The target was a peptidase.

Target sequence: MIQETQAAKPDSSSAKSVSQHCHRPGVHCGSSAIRDLLEFHGLRMTEAFCFGLGAGLGVTYVEIPDSATPFIVHVRSMGFEEKVFHTLDVPFAWSSHPDKDAATKDLYQALGDGVPALLLTDIYHLPYFGSSTHFPGHAIVAWQRDEARDEVLVSDTERPGLIPVPATNLADARFSTSPPFIHYGNMFAPRSLTLAINADRVRDAIVDNAKALANGGLNSGLAALDTWIAALPEWQAHDNWRWLLRFAYQVIEKRGTGGGGFRTMYAEFLREAGEMLPAVRAAKLVEMMQRSAVAWTGLAALLKMASESDVFPVREIEGAIRHVRTLESQYVHQVTSKV

Starting minibinder sequence: SDDDDDDPLAYLFFLELSQMMIENLKDNGFEIESVTLTSDGDRKTVTIVFKDGSSLAIILLNGTIKLEYDGDDEDDWKKIKKIFKEVILEYFKH

Structure prediction before any mutation:
């Protein structure tokens, strides 16, 4: 449900109260973080709608033959945050800073003015994760500085409420100097935004995501499913094929996708988009994406079941991948011809 | 088109894994002298040169990511492979 709400006034005395109204637990870090930021600025939407604005669907197949994980299937797109703001016609750029002190000063100025900040962070440095491995692309929202405790209050995805993070930990999380991607305290903290949903831009996001699925190379988009099918004998020959099948199941169904490799969430987006785009309803895109979500979940369930058996059911897995491929091709065709 | 033989999502995945790998190598005691990204046709390579003169190449070609280690320390190579496994597993927790 898309609703215009009164934009919160930047005000340090009300930051905790504002964050309780704006933060809602979610499943995808980028979608939930941006959704919360937009609500602060006067535009309330579901996480699913935000995911759709970002053209979040993808398929990628990659092989890494010298690793314990030689076959990788990935089910979402990348570059999400830029795409959401592009769809909203919002000028977007990550700020950058010459050093940690400058990045911290800029954040504290925004928080002191009651302005929330969208941040990219390395989970290794966030104590509430307890991670022993660096992952520097995790999106969170910073809401308020607790100067007395030298902490910053943040919201993060599925976690209800605000989490205190020591200032030094957050500074380390925001700032990486390792090539090829150097993070100089990446932040987006606009004082105000003029927000409106533009139906033509929502249509463009739907069409662009369908085109991305249609127009990948051999390892991206729907063609990656054909590459995966062709690779199944290599999966079968691998000594650890049970674990590989189980890992693929987890990527599709259990690792923050909301089910069906994000297709359940994307179907919810299409239902809401149909309220402003009659072509979405007329083309029956919701029903088509719901069938795709069921097919992805069916593939995931087969992969899980096979991982627990003595036989690699190559024909059944091929058939399930082809079924997903067919349904997604039909969806893409319907979008490009009717929307 | 016939000119679009790049896989933009596979390339972005490769870059994200390479960045994670660099951060985790540093945290595990590897001293890095330089990192370069090169392209030779469809082959994309992140080359990490360590201060002891050894190197690691992370190579994307035709949807395949491969590690090539140029160094004499077998224990370091085992450690690099273990770090890379952990990086991949962590990537898919988020």

All structures and effects on binding described here were computed, so they are plausible estimates and not measurements.

## Step 1: Loop position 63

The swap G63I came out level with the starting design in the prediction. Isoleucine kept the backbone hydrogen bond to target Glu63 and added side-chain contacts with the target's Glu63, Leu218, Asn219 and Thr227. However, binder Asp7 lost its hydrogen bonds to target Gly217 and Asn219, which may have offset the gain. The starting design remained the template, the best design so far and the basis for the next swap.

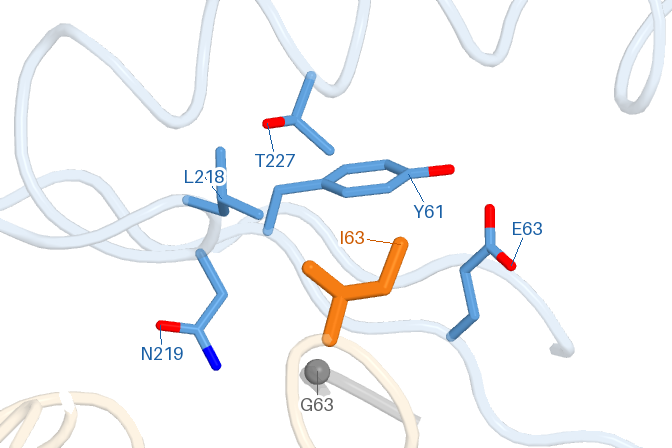
G63I near target Glu63, Leu218, Asn219 and Thr227, with the old residue in gray, the new one in orange and the target's residues in blue. The close-ups each come from a single predicted structure, whose polar contacts are dashed; only those that persist from model to model count as bonds in the text.

## Step 2: Aspartate at 85

With K85D, in the binder's third helix, the modelled interface improved greatly. Lysine had merely rested against target Ala68, whereas aspartate hydrogen-bonded to Ser67 and the Ala68 backbone in that target loop. A short carboxylate readily accepts bonds from hydroxyls and backbone amides, which lysine cannot do, and this probably explained the gain. This variant became the template.

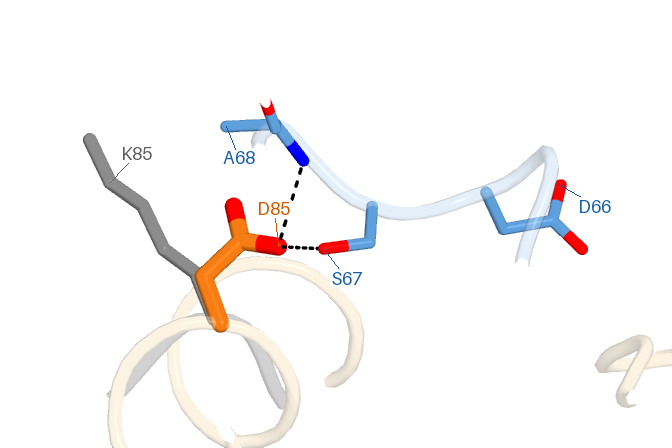
K85D beside target Asp66, Ser67 and Ala68.

## Step 3: Methionine at 85

D85M came out far behind in the prediction. Methionine still touched target Ala68 but made neither hydrogen bond, much like the original lysine. Together, the three variants suggested that the loop favored an acceptor, and that removing the positive charge was not enough. The template kept Asp85.

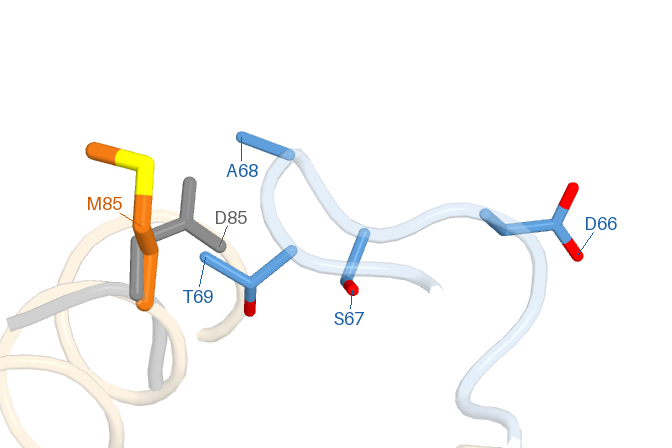
D85M beside the target loop from Asp66 to Thr69.

## Step 4: Valine at 19

Q19V, in the second helix, made little difference to the prediction. Glutamine had lain against target Pro136 and Phe181 and hydrogen-bonded to His183, while valine reached only Phe181. The lost contacts apparently contributed little on balance. Gln19 stayed in the template.

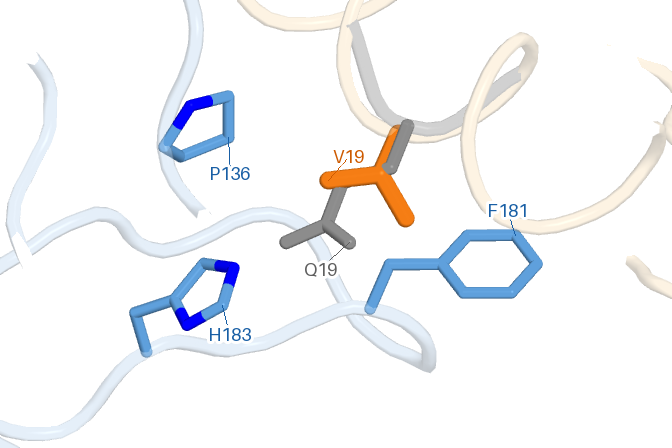
Q19V with target Pro136, Phe181 and His183.

## Step 5: Phenylalanine at 65

The modelled interface deteriorated with I65F, in the fourth strand. Both residues met target Val62 and Ile64 and formed a backbone hydrogen bond with Glu63, although binder Leu9 lost touch with target Ser220. The local contacts did not explain the decline; the larger ring may simply have fitted less comfortably. The swap was dropped.

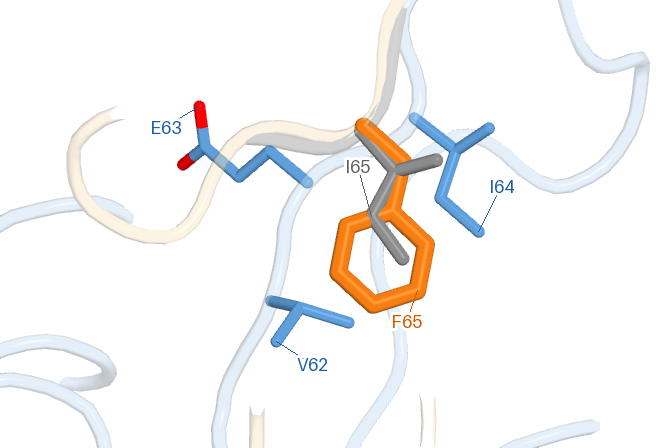
I65F alongside target Val62, Glu63 and Ile64.

## Step 6: Positions 87, 91 and 92

Together, V87A, Y91F and F92Y put the design far behind in the prediction. Binder position 87 only grazed target Thr133 in either form. Phe91 stayed against target His74 and Phe135 and reached Met78, but lacked the hydroxyl that had bonded to His74. Tyr92 now bonded to that histidine, bringing a polar group into the largely nonpolar surroundings of target Ile72, Phe247 and Val251.

Moving the hydroxyl may have been costly, as may the loss of backbone bonds from binder Leu9 and Ala10 to target Ser220. No single swap could be blamed, and none was kept.

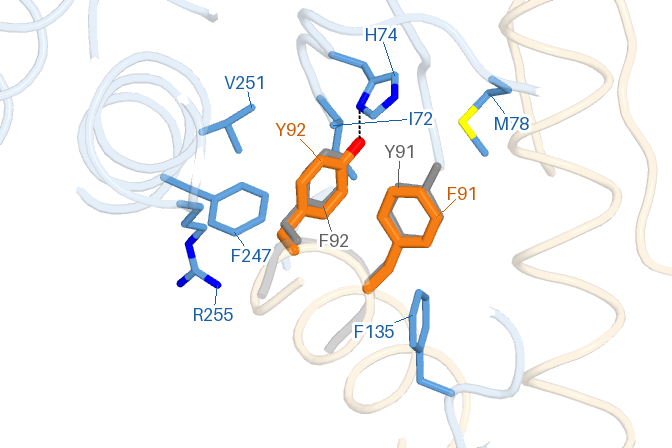
Y91F and F92Y among target Ile72, His74, Met78, Phe135, Phe247 and Val251.

## Step 7: Lysine at 12

L12K left the modelled interface about as good as before. Lysine touched target Met78 as leucine had, presumably through the hydrocarbon part of its side chain. The template was unchanged.

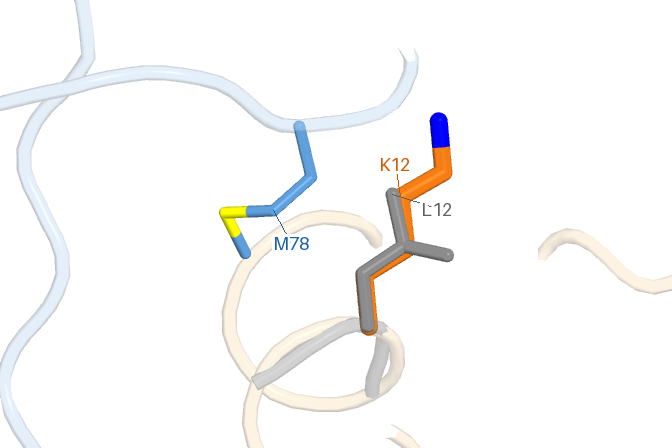
L12K next to target Met78.

## Step 8: Arginine at 92

With F92R, the modelled interface deteriorated sharply. Arginine retained contact with target Ile72 and Val251, reached Thr69 and bonded to the Phe71 backbone. It gave up phenylalanine's contacts with target His74 and Phe247 and the backbone bond to Arg255. A flexible, charged chain was probably a poor substitute for a ring in this hydrophobic site, and the template kept Phe92.

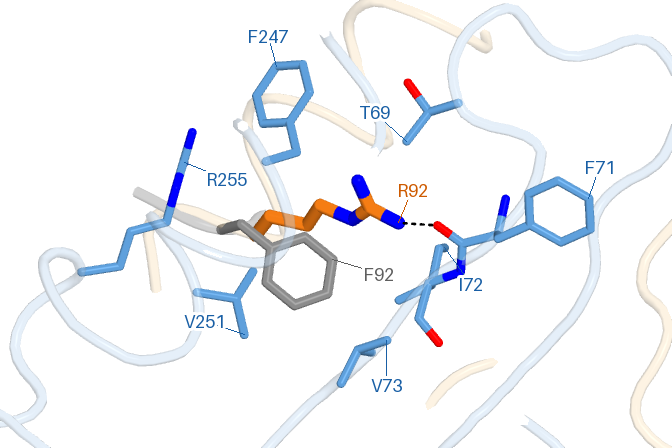
F92R among target Thr69, Phe71, Ile72, Phe247, Val251 and Arg255.

## Step 9: Positions 6, 22 and 23

The combination of D6K, I22V and E23L came out ahead in the prediction. Binder Glu23 had hydrogen-bonded to target Ser176 and Ser178, but sat near the like charge of Asp122. Leucine gave up those bonds, removed the charge and lay against target His134 and Pro136. Meanwhile, binder Lys6 made a backbone bond to target Gly217, and the smaller Val22 drew back from target Phe181.

Relief of repulsion was a plausible cause, though no variant tested E23L alone. All three swaps entered the template.

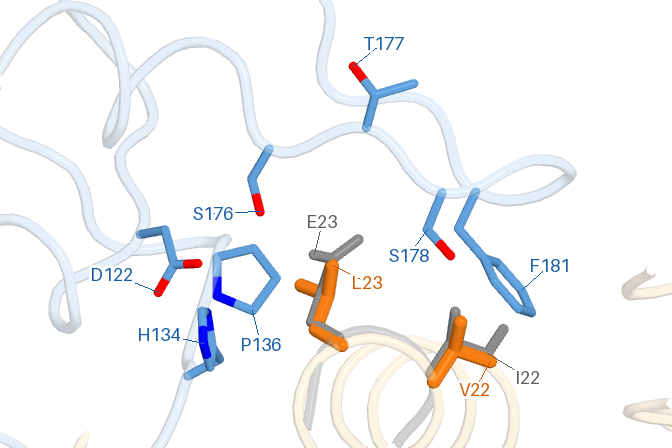
E23L and I22V near target Asp122, His134, Pro136, Ser178 and Phe181.

## Step 10: Positions 9, 10 and 66

L9N, A10S and K66H together finished level with the template in the prediction. Asn9 traded leucine's contacts with target Gly58 and Ser220 for a hydrogen bond to the Met78 backbone. Ser10 lost alanine's backbone bond to target Ser220, while His66 gained contact with target Pro65. Gains and losses may have cancelled, and the swaps were not retained.

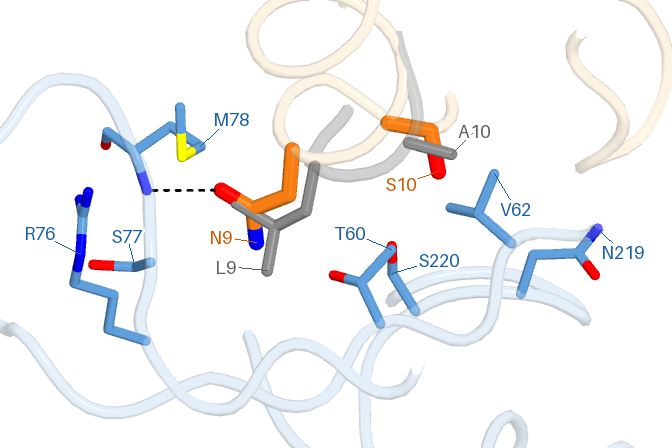
L9N and A10S near target Ser77, Met78, Asn219 and Ser220.

## Step 11: Isoleucine at 84

The modelled interface improved with F84I. Phenylalanine had leaned on target Ile64, whereas the smaller isoleucine met Ser67. Elsewhere, binder Phe13 shifted from target Met78 to Ile64, and binder Leu15 and Glu16 gained contacts with target Pro180 and Phe181, respectively. Less bulk may have let the binder settle better, even though its Asp85 lost the bond to target Ser67. Ile84 was carried forward.

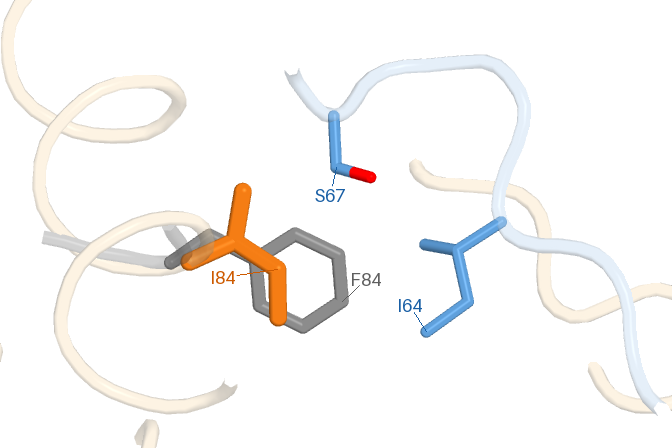
F84I with target Ile64 and Ser67.

## Step 12: Positions 9, 12 and 57

The prediction hardly moved with L9D, L12N and A57S. Like asparagine before it, Asp9 lost touch with target Gly58 but bonded to the Met78 backbone. Asn12 kept contact with target Met78 and lost Phe181, and binder position 57 had no consistent partner in either form. The area around Met78 again seemed tolerant of polar neighbors. The template stood.

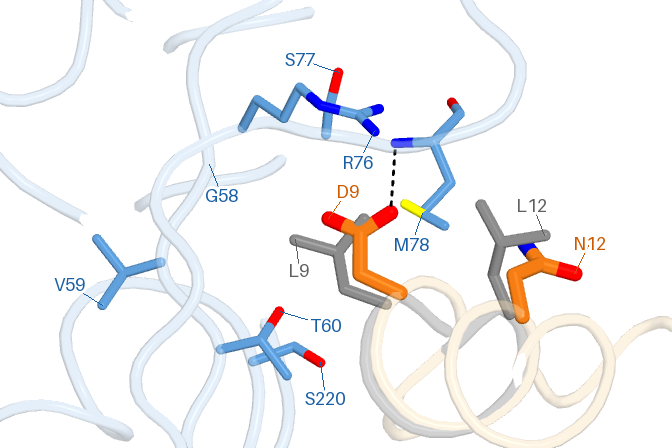
L9D and L12N near target Gly58, Ser77, Met78 and Ser220.

## Step 13: Histidine at 27

D27H came out neither ahead nor behind in the prediction. Histidine preserved the contacts with target Tyr124 and His134, but not aspartate's hydrogen bond to Tyr124. That bond was perhaps dispensable, or offset by a new one between binder Lys26 and target Ser178. The template kept Asp27.

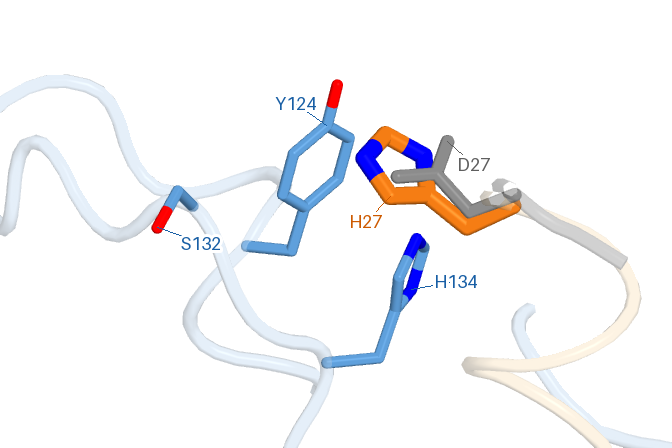
D27H beside target Tyr124, Ser132 and His134.

## Step 14: Glutamate at 6

After K6E, the modelled interface held steady. Lysine only brushed target Gly217 in this template, and glutamate bonded to it backbone to backbone, which needs no particular side chain. Charge at this position appeared to matter little, and the swap was not adopted.

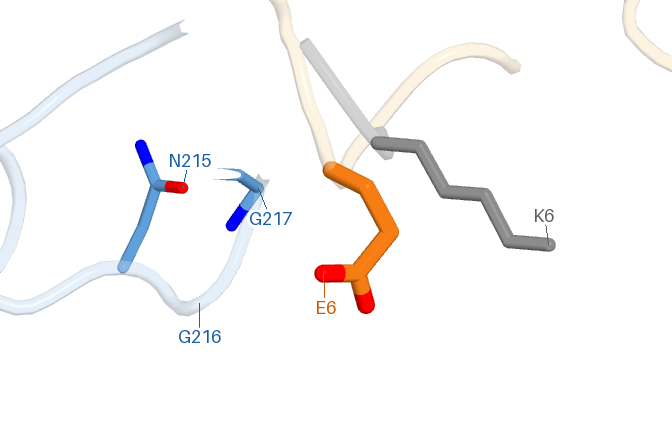
K6E near target Asn215, Gly216 and Gly217.

## The resulting design

The best design carried D6K, I22V, E23L, F84I and K85D. It came out far ahead of the start in the prediction, and its interface was modelled with confidence.

Final sequence: SDDDDKDPLAYLFFLELSQMMVLNLKDNGFEIESVTLTSDGDRKTVTIVFKDGSSLAIILLNGTIKLEYDGDDEDDWKKIKKIIDEVILEYFKH

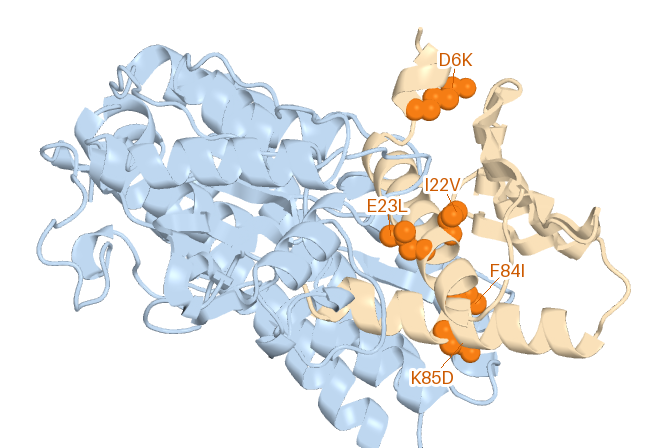
The final complex, with the target in pale blue, the binder in pale orange and the side chains that differ from the start as orange spheres.

The predictions most clearly favored two features of the binder's third helix: a short hydrogen-bond acceptor, Asp85, facing the target's Ser67–Ala68 loop, and a nonpolar ring, Phe92, against target Ile72, His74, Phe247 and Val251. Beside it, the best design kept Tyr91 bonded to target His74. Isoleucine was preferred to phenylalanine at binder positions 65 and 84. An uncharged residue at 23, near target Asp122, also appeared favorable, though only in combination with other swaps. Binder positions 6, 9, 12, 19, 27 and 63 were among those that tolerated change.

The predictions argued against lysine or methionine at 85, arginine at 92, bulky rings at 65 and 84, and the exchange of the aromatic residues at 91 and 92 together with alanine at 87.